How does a binder grip a surface that mixes oily side chains with groups that need hydrogen bonds? That is the problem posed by this site on the core-binding domain of the XerD-like tyrosine recombinase from Lactococcus lactis subsp. lactis. Its helices and loops offer leucines and tyrosines to cover, alongside threonines and an asparagine that are costly to bury without a partner.

The target sequence is: MKLPNEIDEYLASRNFSENTRSNYHYDLVSLQAFFEDKSLTTENLELYKIQISNLSPAAQRRKISSANQYLLFLY

The starting binder, a 125-residue nanobody, is: EVQLVESGGGLVQPGGSLRLSCAASGFGAIAFAMAWFRQAPGKEREGVSGIYTSSGSTYYADSVKGRFTISSDNAKNTVYLQMNSLRPEDTAVYYCARALPFATNLLSPDDMHYWGKGTLVTVSS

Numbering runs sequentially along each chain, not by an antibody scheme. All structures and outcomes come from comparing computed models, not from measurements.

At the start, the binder's CDR1 loop lies against target Met1, Leu40 and Tyr75, CDR2 meets target Thr42, and CDR3 covers the helical surface around target Asn68. Each mutant makes two substitutions in the running best, initially this starting binder, and is compared with it.

What happens with phenylalanine in place of Leu100 and leucine in place of His113?

Prediction: The mutant ranks lower. The original CDR3 residues rest against target Asn68 and Leu72, respectively. The mutant cannot be placed reliably on the target, so there are no new contacts to explain the decline.

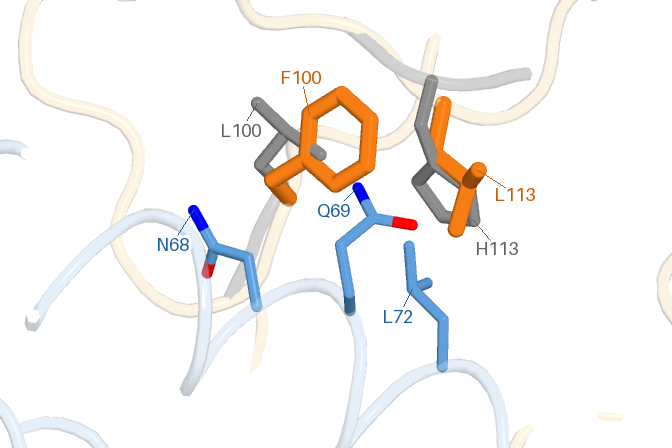
Phenylalanine in place of Leu100 and leucine in place of His113 are shown with target Asn68, Gln69 and Leu72, with old side chains gray, new ones orange and target residues blue. These views use one predicted model apiece and draw its polar contacts as dashes; the discussion ignores those that don't recur across predictions.

How does the binder fare with tryptophan in place of Ile30 and aspartate in place of Phe102?

Prediction: Computed binding goes down sharply. Ile30 in CDR1 touches target Met1, Leu40 and Tyr75. Phe102 in CDR3 nestles among target Leu45, Tyr48, Lys49, Ile64, Ala67, Asn68 and Leu71, and its backbone hydrogen-bonds to that asparagine. No dependable complex emerges, plausibly because a charge suits this largely nonpolar pocket poorly.

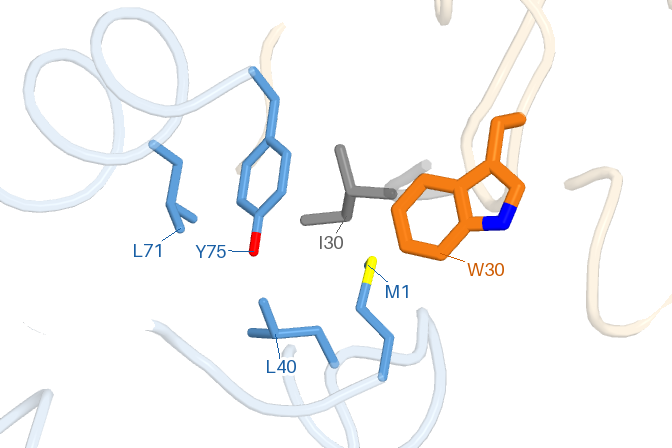
Tryptophan in place of Ile30 is overlaid on the earlier pose, with target Met1, Leu40, Leu71 and Tyr75.

What about histidine in place of Gly28 and leucine in place of Pro101?

Prediction: The pair is predicted to be deleterious. Gly28 in CDR1 only grazes target Tyr75, while Pro101 in CDR3 lies against target Leu71 and Leu72. The mutant's position is uncertain, perhaps because proline's rigid ring helps to shape CDR3.

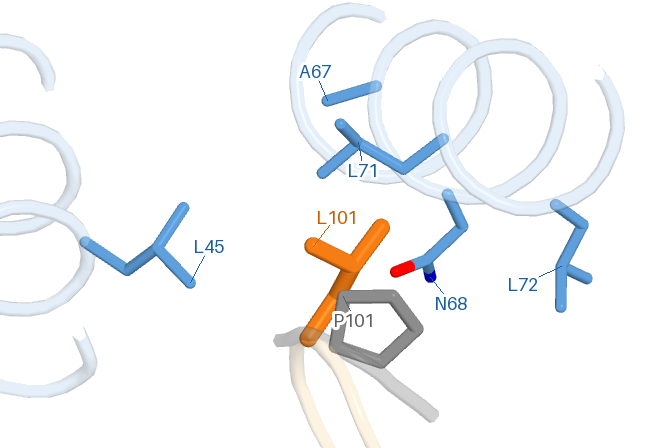
Leucine in place of Pro101 is shown with target Asn68, Leu71 and Leu72.

What follows from arginine in place of Ser54 and tryptophan in place of Phe102?

Prediction: The calculation strongly disfavors this mutant. In the running best, Ser54 in CDR2 hydrogen-bonds to target Thr42 and Phe102 fills its pocket, but the mutant finds no convincing placement. Tryptophan may be too large despite being aromatic, although arginine could also contribute.

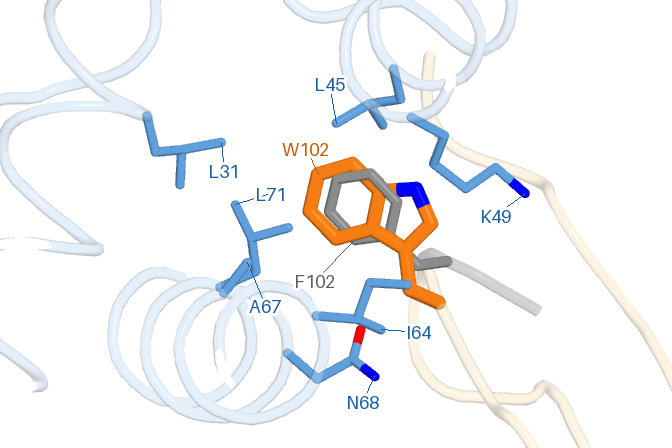
Tryptophan in place of Phe102 is shown with target Leu45, Lys49, Ile64 and Asn68.

Do isoleucine in place of Met34 and aspartate in place of Tyr52 change the ranking?

Prediction: The pair is predicted to be neutral, and the running best stays. Position 34 in CDR1 makes no lasting target contact with either side chain. In CDR2, aspartate trades tyrosine's packing against target Thr42 for a hydrogen bond to it, apparently an even exchange.

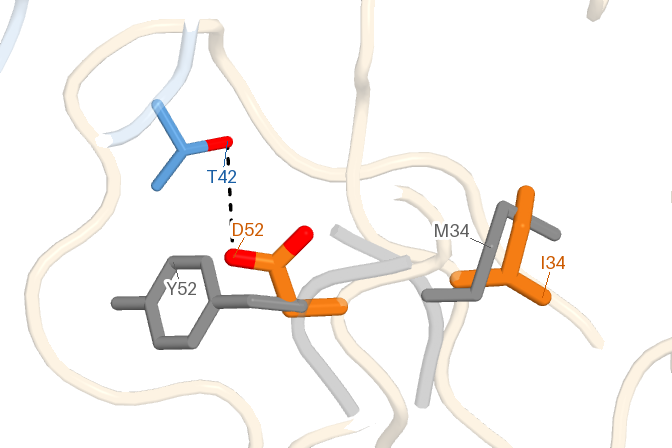
Aspartate in place of Tyr52 and isoleucine in place of Met34 are shown with target Thr42.

What is the effect of serine in place of Ala31 and arginine in place of Phe102?

Prediction: The mutant ranks far lower. Ala31 in CDR1 merely brushes target Thr42, so suspicion falls on exchanging the pocket's ring for a positive charge. The modelled complex is too uncertain to confirm this.

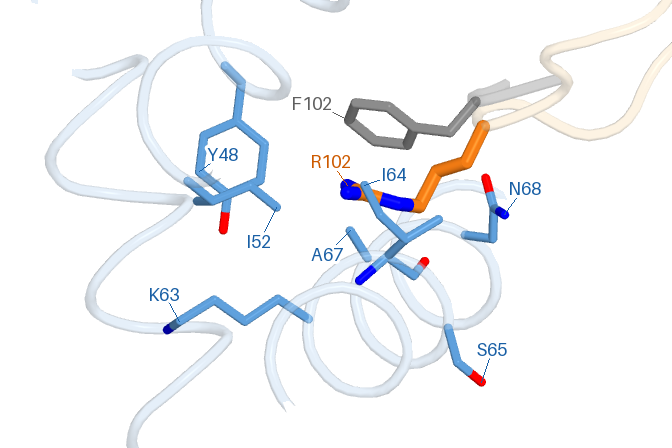
Arginine in place of Phe102 is overlaid on the earlier pose, with target Tyr48, Ile64, Ala67 and Asn68.

How about leucine in place of Tyr52 and lysine in place of Phe102?

Prediction: This mutant is predicted to bind much worse. It removes the rings that meet target Thr42 and the pocket, and no clear arrangement results. Lysine's flexible, charged chain is probably a poor stand-in for a flat nonpolar ring.

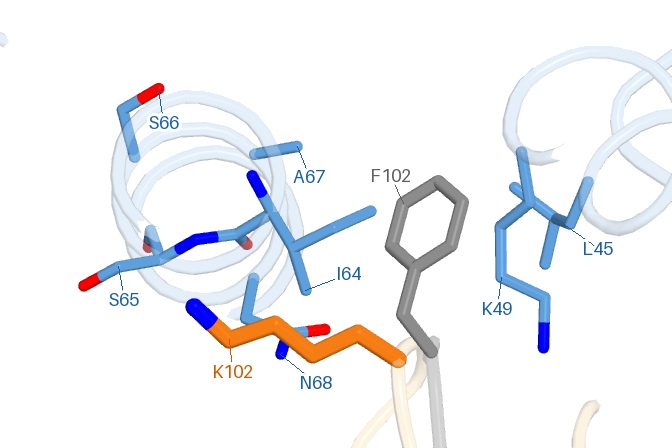
Lysine in place of Phe102 is overlaid on the earlier pose, with target Leu45, Lys49, Ile64 and Asn68.

What comes of histidine in place of Gly28 and asparagine in place of Tyr52?

Prediction: Computed binding goes up, and both substitutions enter the running best. His28 lies against target Met1 and Tyr75, offering surface that glycine lacks, while Asn52 keeps the contact with target Thr42. CDR1 also resettles: Ile30 gives up its contacts, and Phe32 gains target Leu40 and Tyr75. Binder Ser54 now touches target Thr41. The result hints that leucine at position 101 is the liability in the earlier His28 mutant.

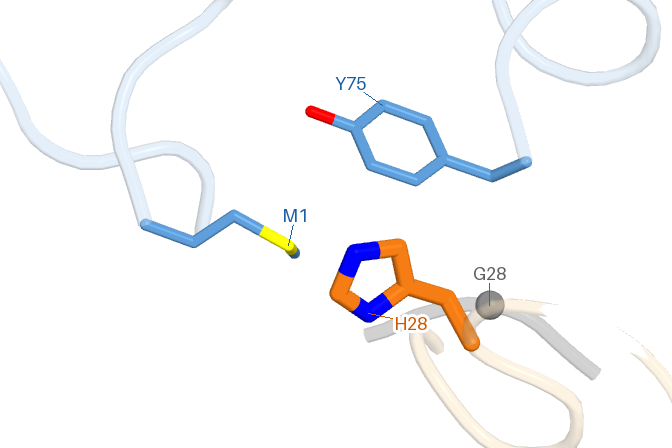
Histidine in place of Gly28 is shown with target Met1 and Tyr75.

Where do phenylalanine in place of Pro101 and tyrosine in place of His113 leave the design?

Prediction: It ranks far lower. Phe101 keeps target Leu71 and Leu72, reaches target Leu45 and Tyr75, and makes a backbone hydrogen bond to target Asn68. Tyr113 still meets target Leu72. However, binder Ser54 leaves target Thr41, and binder Arg98 loses a hydrogen bond to the backbone of target Tyr75. Extra bulk may gain local contacts at the expense of the wider fit.

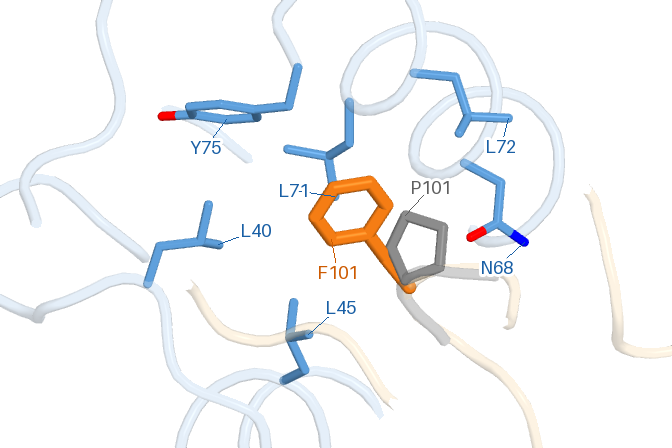
Phenylalanine in place of Pro101 is shown with target Leu45, Asn68, Leu71, Leu72 and Tyr75.

What happens with leucine in place of Met34 and isoleucine in place of Thr104?

Prediction: The calculation disfavors the pair. Position 34 still lacks a steady contact, and position 104 in CDR3 still skims target Lys49. The cost seems indirect: binder His28 loses target Tyr75, and binder Phe32 loses target Leu40 and Leu45.

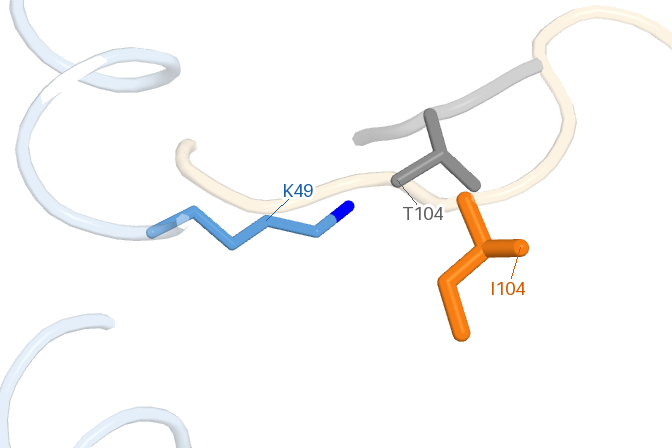
Isoleucine in place of Thr104 is shown with target Lys49.

How does the binder respond to aspartate in place of Ser54 and isoleucine in place of Leu100?

Prediction: It is predicted to bind much better, and both substitutions are carried forward. Where serine touches target Thr41, Asp54 sits against target Thr42 and hydrogen-bonds to both its side chain and its backbone, a natural role for a carboxylate's two oxygens. Ile100 settles against target Asn68, which leucine only grazes in the previous running best, and binder Phe27 gains target Tyr75. Either substitution, or both, could account for the gain.

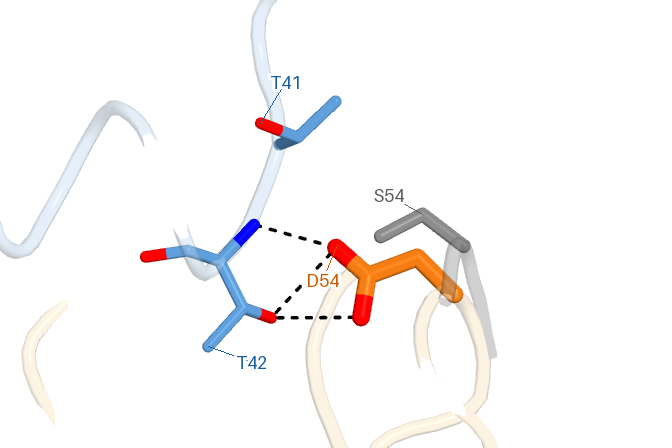
Aspartate in place of Ser54 is shown with target Thr41 and Thr42.

What about methionine in place of Arg98 and tryptophan in place of Phe102?

Prediction: Computed binding falls steeply. Methionine lacks the donor groups with which Arg98, in CDR3, can bond to the backbone of target Tyr75, and tryptophan may again crowd the pocket. The mutant has no trustworthy placement.

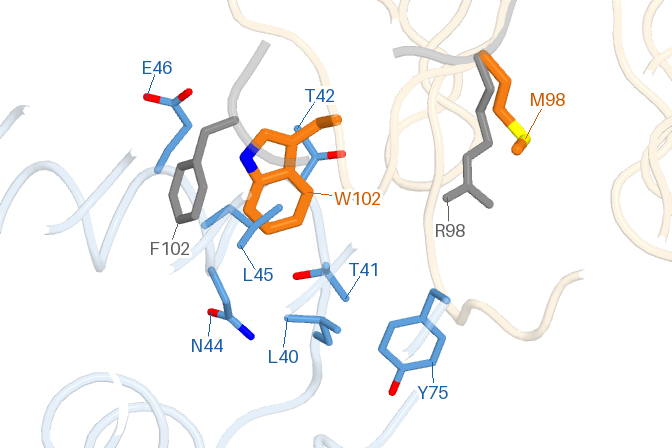
Tryptophan in place of Phe102 and methionine in place of Arg98 are overlaid on the earlier pose, with target Leu40, Thr42, Leu45 and Tyr75.

What follows from serine in place of Asp54 and threonine in place of Ile100?

Prediction: The pair is predicted to be strongly deleterious. Ser54 hydrogen-bonds to target Thr42 and Glu43, and the backbone of binder Ser55 also bonds to that glutamate, but the bond to the threonine's backbone disappears. Thr100 scarcely reaches target Asn68, and binder Pro101 loses it too. The new polar contacts apparently fail to repay these losses.

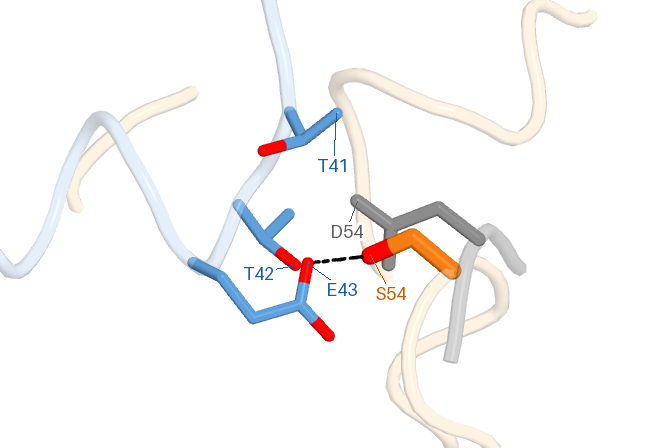
Serine in place of Asp54 is shown with target Thr41, Thr42 and Glu43.

How do glutamine in place of Asp54 and glutamate in place of Phe102 compare?

Prediction: The mutant ranks far lower. It removes the carboxylate that holds target Thr42 and puts one where the pocket's ring belongs. Its pose is unresolved, but the cost of burying a charge is a likely factor.

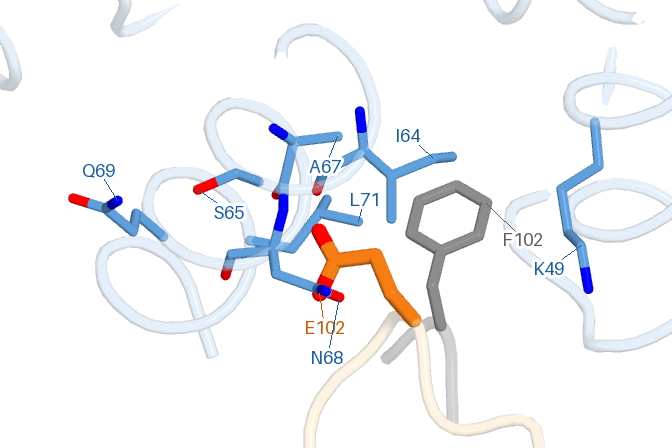
Glutamate in place of Phe102 is overlaid on the earlier pose, with target Lys49, Ile64, Asn68 and Leu71.

What is the effect of tyrosine in place of Phe32 and glycine in place of Asp54?

Prediction: The calculation strongly disfavors them. Phe32 fits among target Met1, Leu40, Leu45 and Tyr75, whereas tyrosine makes only glancing contacts, perhaps because its hydroxyl is unwelcome there. Gly54 holds target Thr42 only through a backbone hydrogen bond. Binder Phe27 and His28 lose target Tyr75, although binder Tyr114 bonds to its backbone, and binder Ile100 shifts from target Asn68 to Leu72.

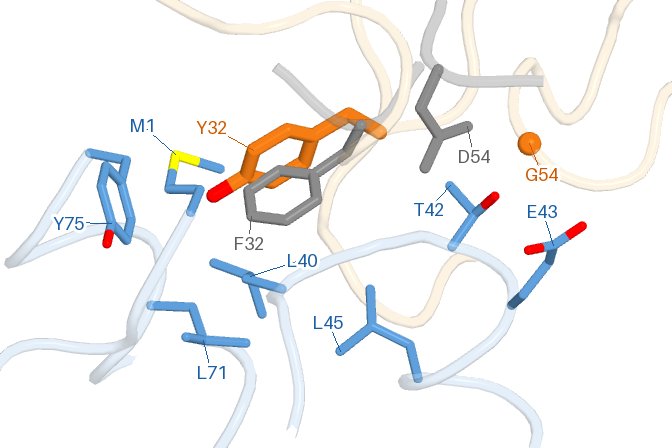
Tyrosine in place of Phe32 and glycine in place of Asp54 are shown with target Met1, Leu40, Thr42, Leu45 and Tyr75.

What comes of leucine in place of Phe27 and phenylalanine in place of Asp54?

Prediction: Computed binding goes down. Leu27 in CDR1 hardly reaches target Tyr75, and Phe54, whose ring cannot replace aspartate's hydrogen bonds, just brushes target Thr42 and Glu43. A new bond from binder Asn52 to that threonine may soften the loss.

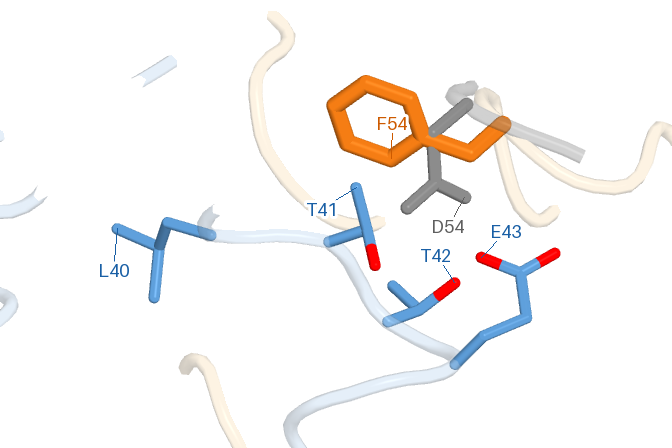
Phenylalanine in place of Asp54 is shown with target Thr41, Thr42 and Glu43.

How about leucine in place of Pro101 and serine in place of His113?

Prediction: The mutant is predicted to bind much worse. Both original residues touch target Leu72, and proline also meets target Asn68 and Leu71. No reliable complex forms in the model, consistent with a role for proline's shape, though the smaller serine may matter too.

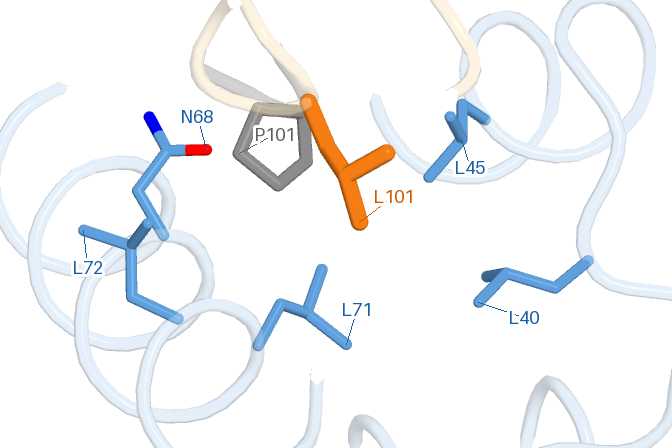
Leucine in place of Pro101 is shown with target Leu45, Asn68, Leu71 and Leu72.

Where do isoleucine in place of His28 and tryptophan in place of His113 leave the design?

Prediction: It ranks far lower. Ile28 fails to keep histidine's contacts with target Met1 and Tyr75, while Trp113 still rests on target Leu72. The visible loss is in CDR1, but a cost from tryptophan's bulk cannot be excluded.

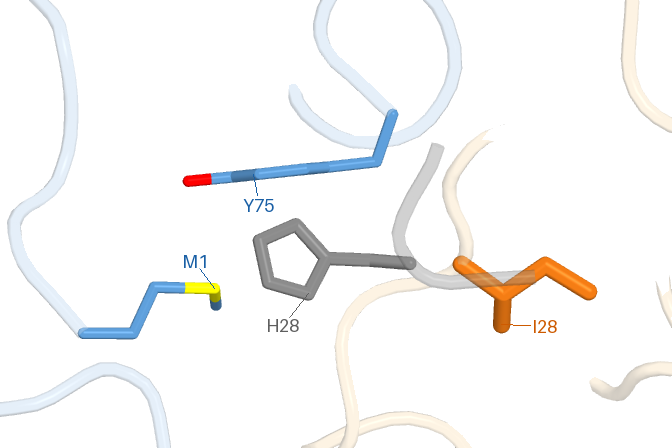
Isoleucine in place of His28 is shown with target Met1 and Tyr75.

What happens with phenylalanine in place of Arg98 and threonine in place of Ile100?

Prediction: Computed binding drops sharply. Phe98 leans on target Tyr75 but cannot supply arginine's hydrogen bond, and the smaller, more polar Thr100 again falls short of packing against target Asn68. Binder His28 also loses target Met1, and binder Phe32 loses target Tyr75.

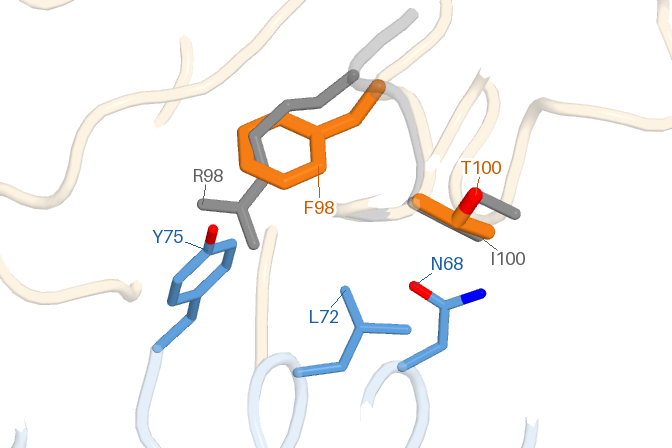
Phenylalanine in place of Arg98 and threonine in place of Ile100 are shown with target Asn68, Leu72 and Tyr75.

The overall best design carries histidine in place of Gly28, asparagine in place of Tyr52, aspartate in place of Ser54 and isoleucine in place of Leu100. It ranks far higher than the start, and its interface is predicted with confidence.

Its sequence is: EVQLVESGGGLVQPGGSLRLSCAASGFHAIAFAMAWFRQAPGKEREGVSGINTDSGSTYYADSVKGRFTISSDNAKNTVYLQMNSLRPEDTAVYYCARAIPFATNLLSPDDMHYWGKGTLVTVSS

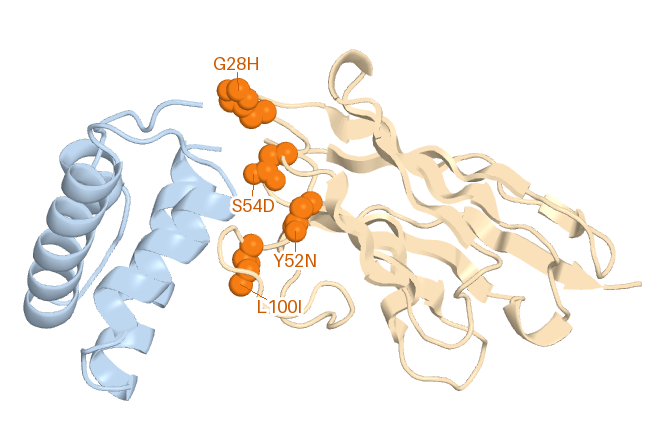
The whole final complex is shown with the target pale blue, the binder pale orange and the side chains that differ from the start as orange spheres.

What does this target want from a binder? Because substitutions come in pairs, single-position preferences remain inferences. In CDR3, the predictions favor phenylalanine at 102 for the helical pocket, compact proline at 101 and nonpolar isoleucine at 100 around target Asn68, and histidine at 113 beside target Leu72. In CDR1, they favor the rings of Phe27, His28 and Phe32 gathered around target Tyr75. Two polar anchors complete the interface: binder Asp54 bonding to target Thr42, and binder Arg98 bonding to the backbone of target Tyr75. Binder position 52 appears to accept small polar side chains.

The predictions argue against a charge or a larger ring at binder position 102, extra bulk at 101, hydroxyl-bearing replacements at 32 or 100, and giving up either polar anchor. They favor closely fitted nonpolar surfaces, held by hydrogen bonds that reach the target's backbone.